Interviewer: The site on dUTP diphosphatase mixes hydrophobic side chains on strands with acidic and polar neighbors. How does a nanobody cover the former while satisfying the latter?

The target sequence is MMKIKVKEIRPGSLPERHGDWVDLKAGLTVKYNKGDFVMIPLGVAMRLPQGYEGHLLPRSSTFKKYGVLLVNGTGIIDNAYAGNGDEWHFPVFATRDGVIRKGERIAQFRAVPVMKSVKFSLVSDLDGPNRGGFGSTGR

The starting nanobody, numbered sequentially rather than by antibody convention, is EVQLVESGGGLVQAGGSLRLSCAASGSISSDFWMGWYRQAPGKQRVVVASISSGGLTLYSNSVKGRFTISRDNAKNTVYLQMNSLKPEDTAVYYCWLLTRRLNIYWGQGTQVTVSS

Structure prediction before any mutation:
Amino acid sequence: MMKIKVKEIRPGSLPERHGDWVDLKAGLTVKYNKGDFVMIPLGVAMRLPQGYEGHLLPRSSTFKKYGVLLVNGTGIIDNAYAGNGDEWHFPVFATRDGVIRKGERIAQFRAVPVMKSVKFSLVSDLDGPNRGGFGSTGR
Amino acid sequence: EVQLVESGGGLVQAGGSLRLSCAASGSISSDFWMGWYRQAPGKQRVVVASISSGGLTLYSNSVKGRFTISRDNAKNTVYLQMNSLKPEDTAVYYCWLLTRRLNIYWGQGTQVTVSS
Repeated sequence: MMKIKVKEIRPGSLPERHGDWVDLKAGLTVKYNKGDFVMIPLGVAMRLPQGYEGHLLPRSSTFKKYGVLLVNGTGIIDNAYAGNGDEWHFPVFATRDGVIRKGERIAQFRAVPVMKSVKFSLVSDLDGPNRGGFGSTGR
Repeated sequence: EVQLVESGGGLVQAGGSLRLSCAASGSISSDFWMGWYRQAPGKQRVVVASISSGGLTLYSNSVKGRFTISRDNAKNTVYLQMNSLKPEDTAVYYCWLLTRRLNIYWGQGTQVTVSS
């Protein structure tokens, strides 16, 4: 079992595990207009285990419900962003006017091991058959 | 670590102008977005303007047409030109920097007071 230290910066902001991901809540009510860039506080600071980083995404319902898009698609939260004042945020672009109310589950995350060092070995041939592709199942 | 230092705040009469500056210093793993929030007394901190490292600018509706954000990437400095100031613009203005890894750094704030 992975243990994540959490500081509840804003009341009612504790994360909730739902399936493979952990849901994060808006830490306060945020009103926005079309074209706004807003950084929605998630009400927590967390310390992930050594060697891990956080991967933050919207929930599947977030765009449908609120019309906001996470800037750059996926948020990567450094292991070192773990002090008492290092509140996690959900930075979004608003495609329409709207409101996200305190406590609404707007984002989700996983703690993911940081990638080990990588060396590429250039080859002319990858031994083995193709697994799939266009027409692979046609006869 | 990143440090942000705001300057240029002060007292100005309605209709006047101010130019805020925010210099970023320290170790920046990746520079991505900078901008300004403001906080009026007794209210939440709210967005004013933002600018990406590539020069994309976004403004809140309350400041569009009056405020202009710009940046000098060589100096890691962002500017906010505030024209046609109103008493409603009175607030502490906070510079912020958001890294590609969602680290947020905030300045200490600079007071802007617009008198009628």

Designer: All structures and outcomes here are computed, so experiments might show something different. Initially, the binder's Trp33, Ser50, Leu58 and Trp96 surround target Phe37, while its Tyr37, Trp96, Leu98, Ile104 and Trp106 meet target Met39. Binder Arg101 forms salt bridges with target Glu53 and Asp78.

Interviewer: In CDR3, Trp96 touches target Phe37 and Met39, and Leu98 touches target Met39 and Pro91. What does W96Y+L98Y do?

Designer: The mutant ranks far lower than the start, which remains the incumbent, our best design so far. No reliable pose emerges. Hydroxyls may suit this nonpolar patch poorly, but neither substitution is isolated.

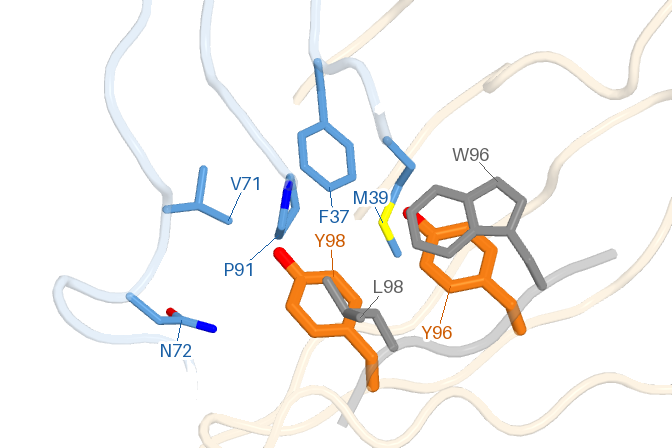
W96Y+L98Y near target Phe37, Met39 and Pro91, with old side chains gray, new ones orange and target residues blue. Throughout, dashed lines are the polar contacts of just the one model drawn; the text counts only contacts that most of the models share.

Interviewer: Leu58 in CDR2 rests against target Phe37 and Phe93, while Arg100 in CDR3 lacks a consistent partner. How does L58I+R100F fare?

Designer: It scores above the start and becomes the incumbent. Ile58 keeps both aromatic contacts and adds target Asp36, while Phe100 reaches target Asn72. Either addition could contribute.

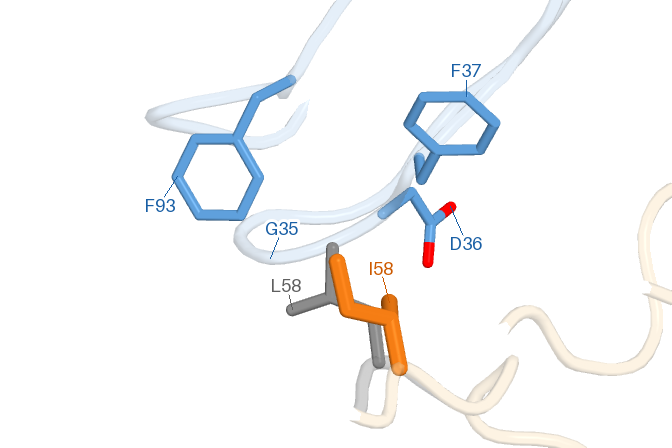
L58I beside target Asp36, Phe37 and Phe93.

Interviewer: With those contacts in place, what about I58F+F100R?

Designer: It ranks about level, so the incumbent stays. Phe58 touches target Phe37 and Phe93 but not Asp36. Arg100 grazes target Ile76, whose backbone now hydrogen-bonds to that of binder Leu102. Gains and losses may cancel.

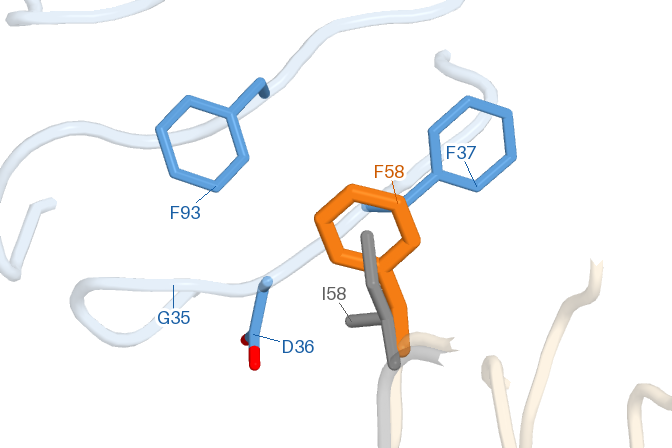
I58F beside target Asp36, Phe37 and Phe93.

Interviewer: I58N+N103Y replaces the same isoleucine, along with CDR3's Asn103, which hydrogen-bonds to target Asp78 and touches Tyr81. The result?

Designer: It is far inferior by the score. Asn58 trades its packing for a hydrogen bond to target Gly35's backbone. Tyr103 contacts target Ile77 and Tyr81 and bonds to Asp78, but binder Leu98, Arg101 and Leu102 each lose some packing. The polar bonds apparently cannot compensate.

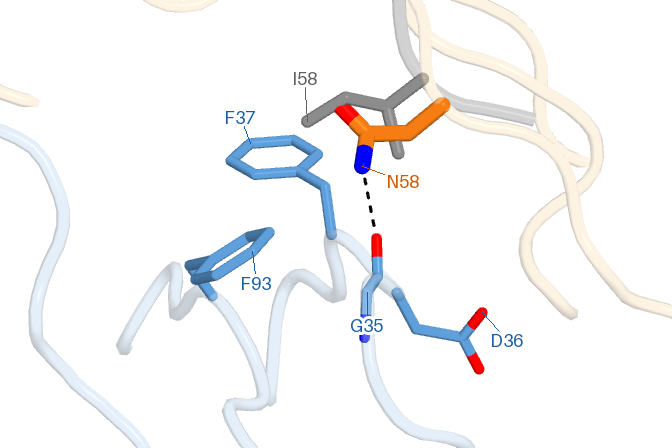
I58N with target Gly35, Phe37 and Phe93.

Interviewer: And W96M+I104M? Trp96 spans target Phe37 and Met39, while Ile104 in CDR3 meets target Met39 and His89.

Designer: That pair is predicted to impair binding severely, and its placement is uncertain. Methionine is hydrophobic but flexible, so shape may matter here too.

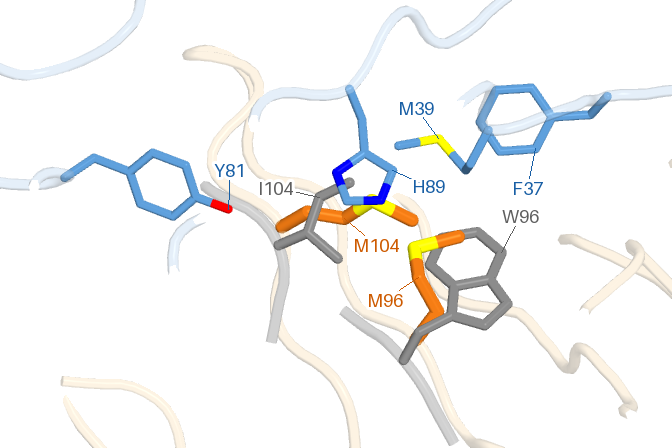
W96M+I104M among target Phe37, Met39, Tyr81 and His89.

Interviewer: What does I104V alone do at that spot beside target Met39 and His89?

Designer: This mutant ranks higher and is carried forward. Val104 retains both contacts, and its backbone hydrogen-bonds to target Tyr81, although binder Tyr37 loses its packing against Met39. The shorter side chain may let the backbone settle closer.

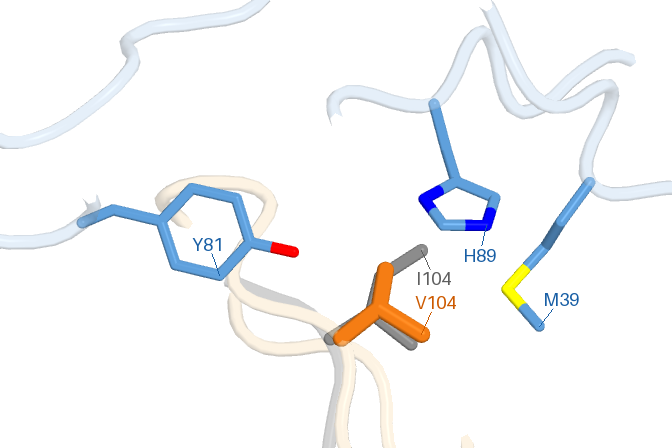
I104V with target Met39, Tyr81 and His89.

Interviewer: Phe32 in CDR1 has no persistent contact with the target. What happens with F32N?

Designer: The ranking is essentially unchanged, and the substitution is not kept. Asn32 finds no regular partner either, suggesting that this position contributes little directly.

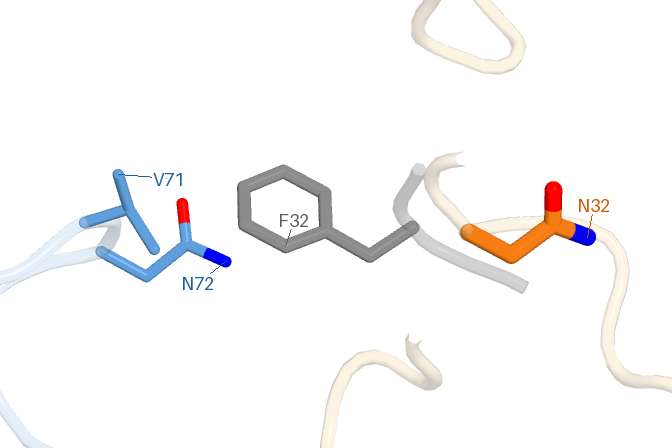
F32N with target Val71 and Asn72.

Interviewer: In CDR2, Ser50 touches target Phe37, and Ile58 touches target Asp36, Phe37 and Phe93. How about S50M+I58W?

Designer: It scores far below the incumbent. Met50 still meets Phe37. Trp58 keeps Asp36 and Phe37 and bonds to target Gly35's backbone, but loses Phe93. CDR3 gains contacts while framework residues Tyr37, Gln44 and Val47 lose some, as though the added bulk shifts the binder.

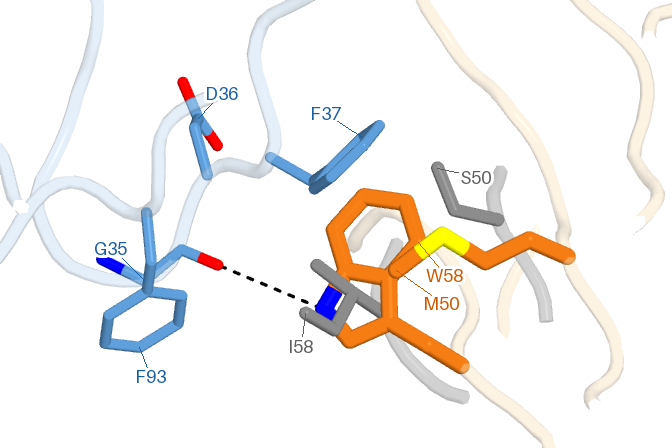
S50M+I58W near target Gly35, Asp36, Phe37 and Phe93.

Interviewer: What if only that isoleucine changes, with I58Y?

Designer: This is expected to reduce affinity sharply. Tyr58 touches target Gly35, Asp36 and Phe37 and hydrogen-bonds to Asp36, but misses Phe93, and packing elsewhere is lost. Since phenylalanine is tolerated in an earlier pair, the hydroxyl is a likelier problem than the ring.

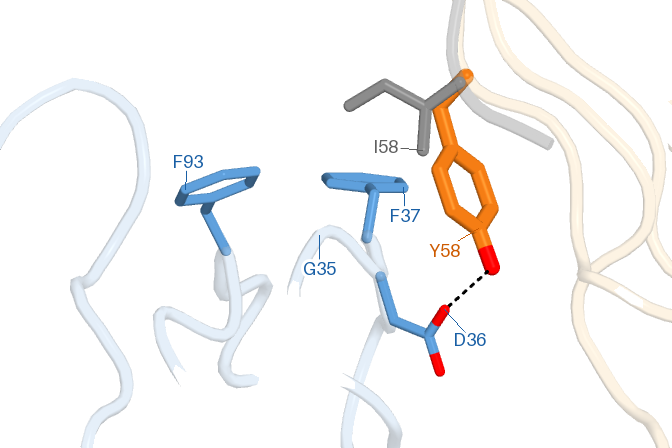
I58Y near target Gly35, Asp36, Phe37 and Phe93.

Interviewer: Back at Ser50, against target Phe37, what comes of S50T?

Designer: It scores about even with the incumbent, which stands. Thr50 keeps the Phe37 contact, so an extra methyl seems to fit without adding much.

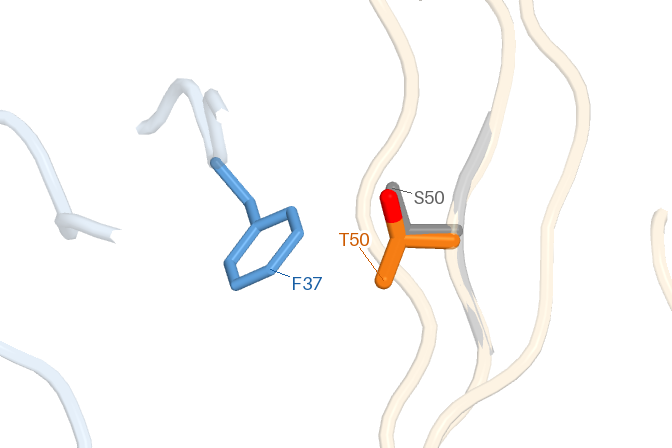
S50T beside target Phe37.

Interviewer: F32W+V104K changes the unengaged Phe32 and also Val104, which contacts target Met39, His89 and Tyr81. Where does it rank?

Designer: Far lower, with no dependable model of the complex. A charge beside Met39 could be costly to bury, though the bulky tryptophan may share the blame.

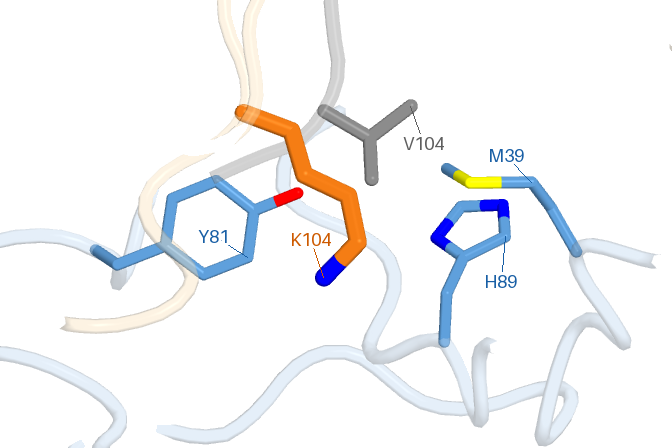
V104K with target Met39, Tyr81 and His89.

Interviewer: Consider I58Q+R101A. Ile58 covers the target's Phe37 and Phe93, while Arg101 pairs with target Glu53 and Asp78 and lies along Ile76.

Designer: The mutant is greatly inferior by the score and cannot be placed reliably. Removing both a hydrophobic side chain and a complementary charge is a plausible cause, but their shares are unknown.

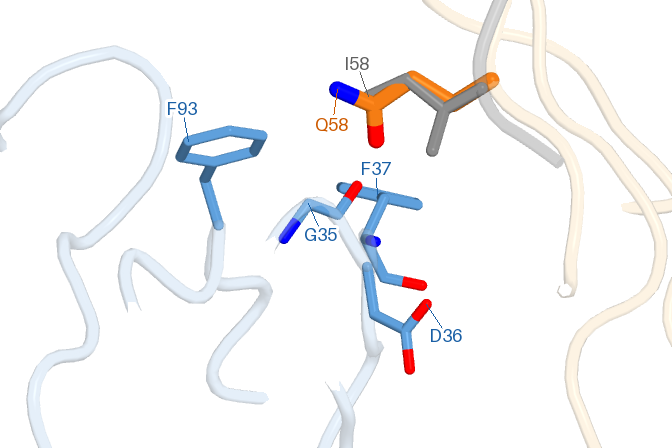
I58Q beside target Asp36, Phe37 and Phe93.

Interviewer: What about F32N+N103A? Phe32 still lacks a partner, and Asn103 now touches just target Tyr81.

Designer: It is predicted to improve binding and becomes the incumbent. Asn32 stays unengaged, and Ala103 keeps the Tyr81 contact. Because F32N alone is neutral, N103A probably supplies the gain, although the contacts do not explain it.

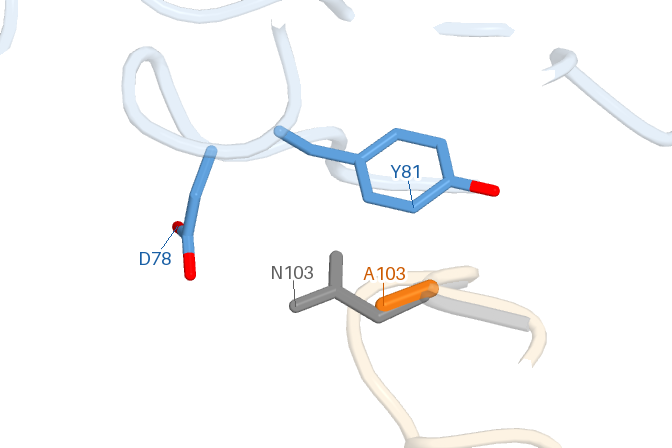
N103A near target Asp78 and Tyr81.

Interviewer: Trp33 in CDR1 and Ser50 both lean on target Phe37. What does W33Y+S50Y give?

Designer: A mutant that scores far below the incumbent. Tyr50 touches Phe37, but Tyr33 leaves it and only brushes target Val71 and Asn72. Binder Tyr37 regains packing against target Met39, while binder Val47 loses target Val38. Perhaps a ring at position 50 crowds out its neighbor.

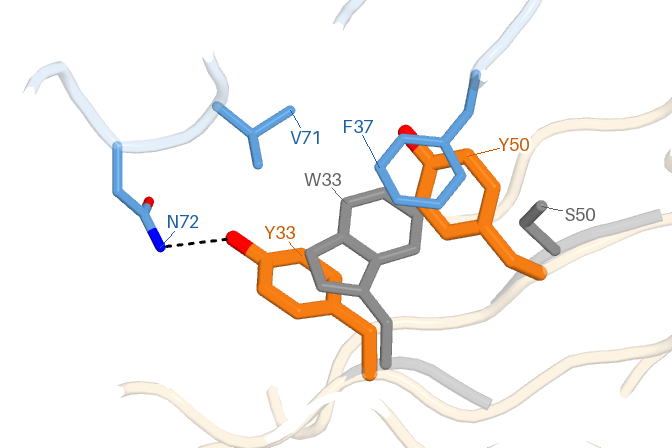
W33Y+S50Y with target Phe37, Val71 and Asn72.

Interviewer: Leu98 contacts target Met39 and Pro91, and Leu102 contacts target Gly75, Ile77 and Pro91. How does L98G+L102N compare?

Designer: Affinity is expected to fall steeply. Gly98 makes no lasting contact. Asn102 keeps Gly75 and Ile77 and forms a backbone hydrogen bond with target Ile76, but loses Pro91. Binder Ile58, Asn61 and Trp106 also shed contacts, though Val47 reaches target Asp36. Lost hydrophobic coverage is the likely cost.

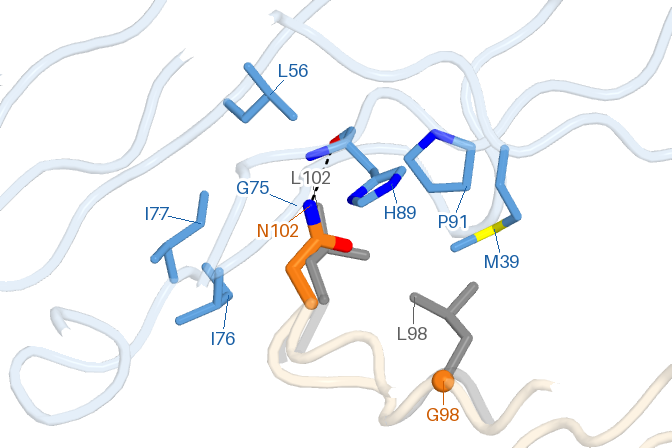
L98G+L102N among target Met39, Gly75, Ile76, Ile77 and Pro91.

Interviewer: Which design is best overall?

Designer: The one carrying F32N+L58I+R100F+N103A+I104V, which ranks far higher than the start and has a confidently predicted interface.

Its sequence is EVQLVESGGGLVQAGGSLRLSCAASGSISSDNWMGWYRQAPGKQRVVVASISSGGLTIYSNSVKGRFTISRDNAKNTVYLQMNSLKPEDTAVYYCWLLTFRLAVYWGQGTQVTVSS

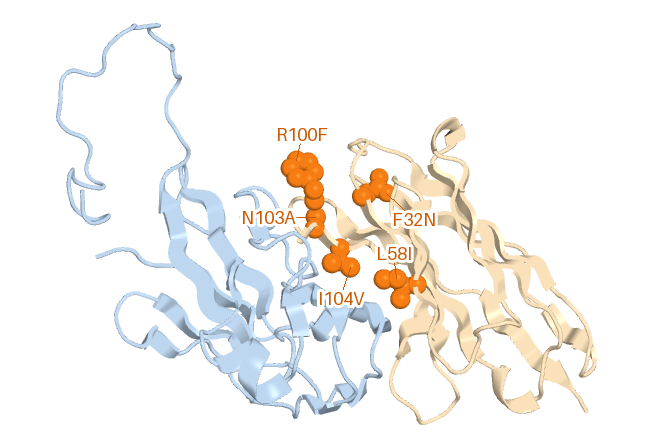
The final complex, with the target pale blue, the binder pale orange and side chains that differ from the start as orange spheres.

Interviewer: So what does this target want from a binder?

Designer: The predictions favor close hydrophobic coverage of target Phe37, Met39 and Pro91, supplied by binder Trp33, Trp96, Leu98, Leu102 and Trp106, with Arg101 facing target Glu53 and Asp78. Support for those residues comes from contacts and paired substitutions, so their individual weights are uncertain.

They also favor a small side chain at binder position 50, a nonpolar one at 58 that reaches target Phe93, alanine at 103 and valine at 104. Position 32 accepts either phenylalanine or asparagine. They disfavor tyrosine at 58 and, less certainly, bulk at 50, charge at 104, and trading hydrophobic packing for extra hydrogen bonds.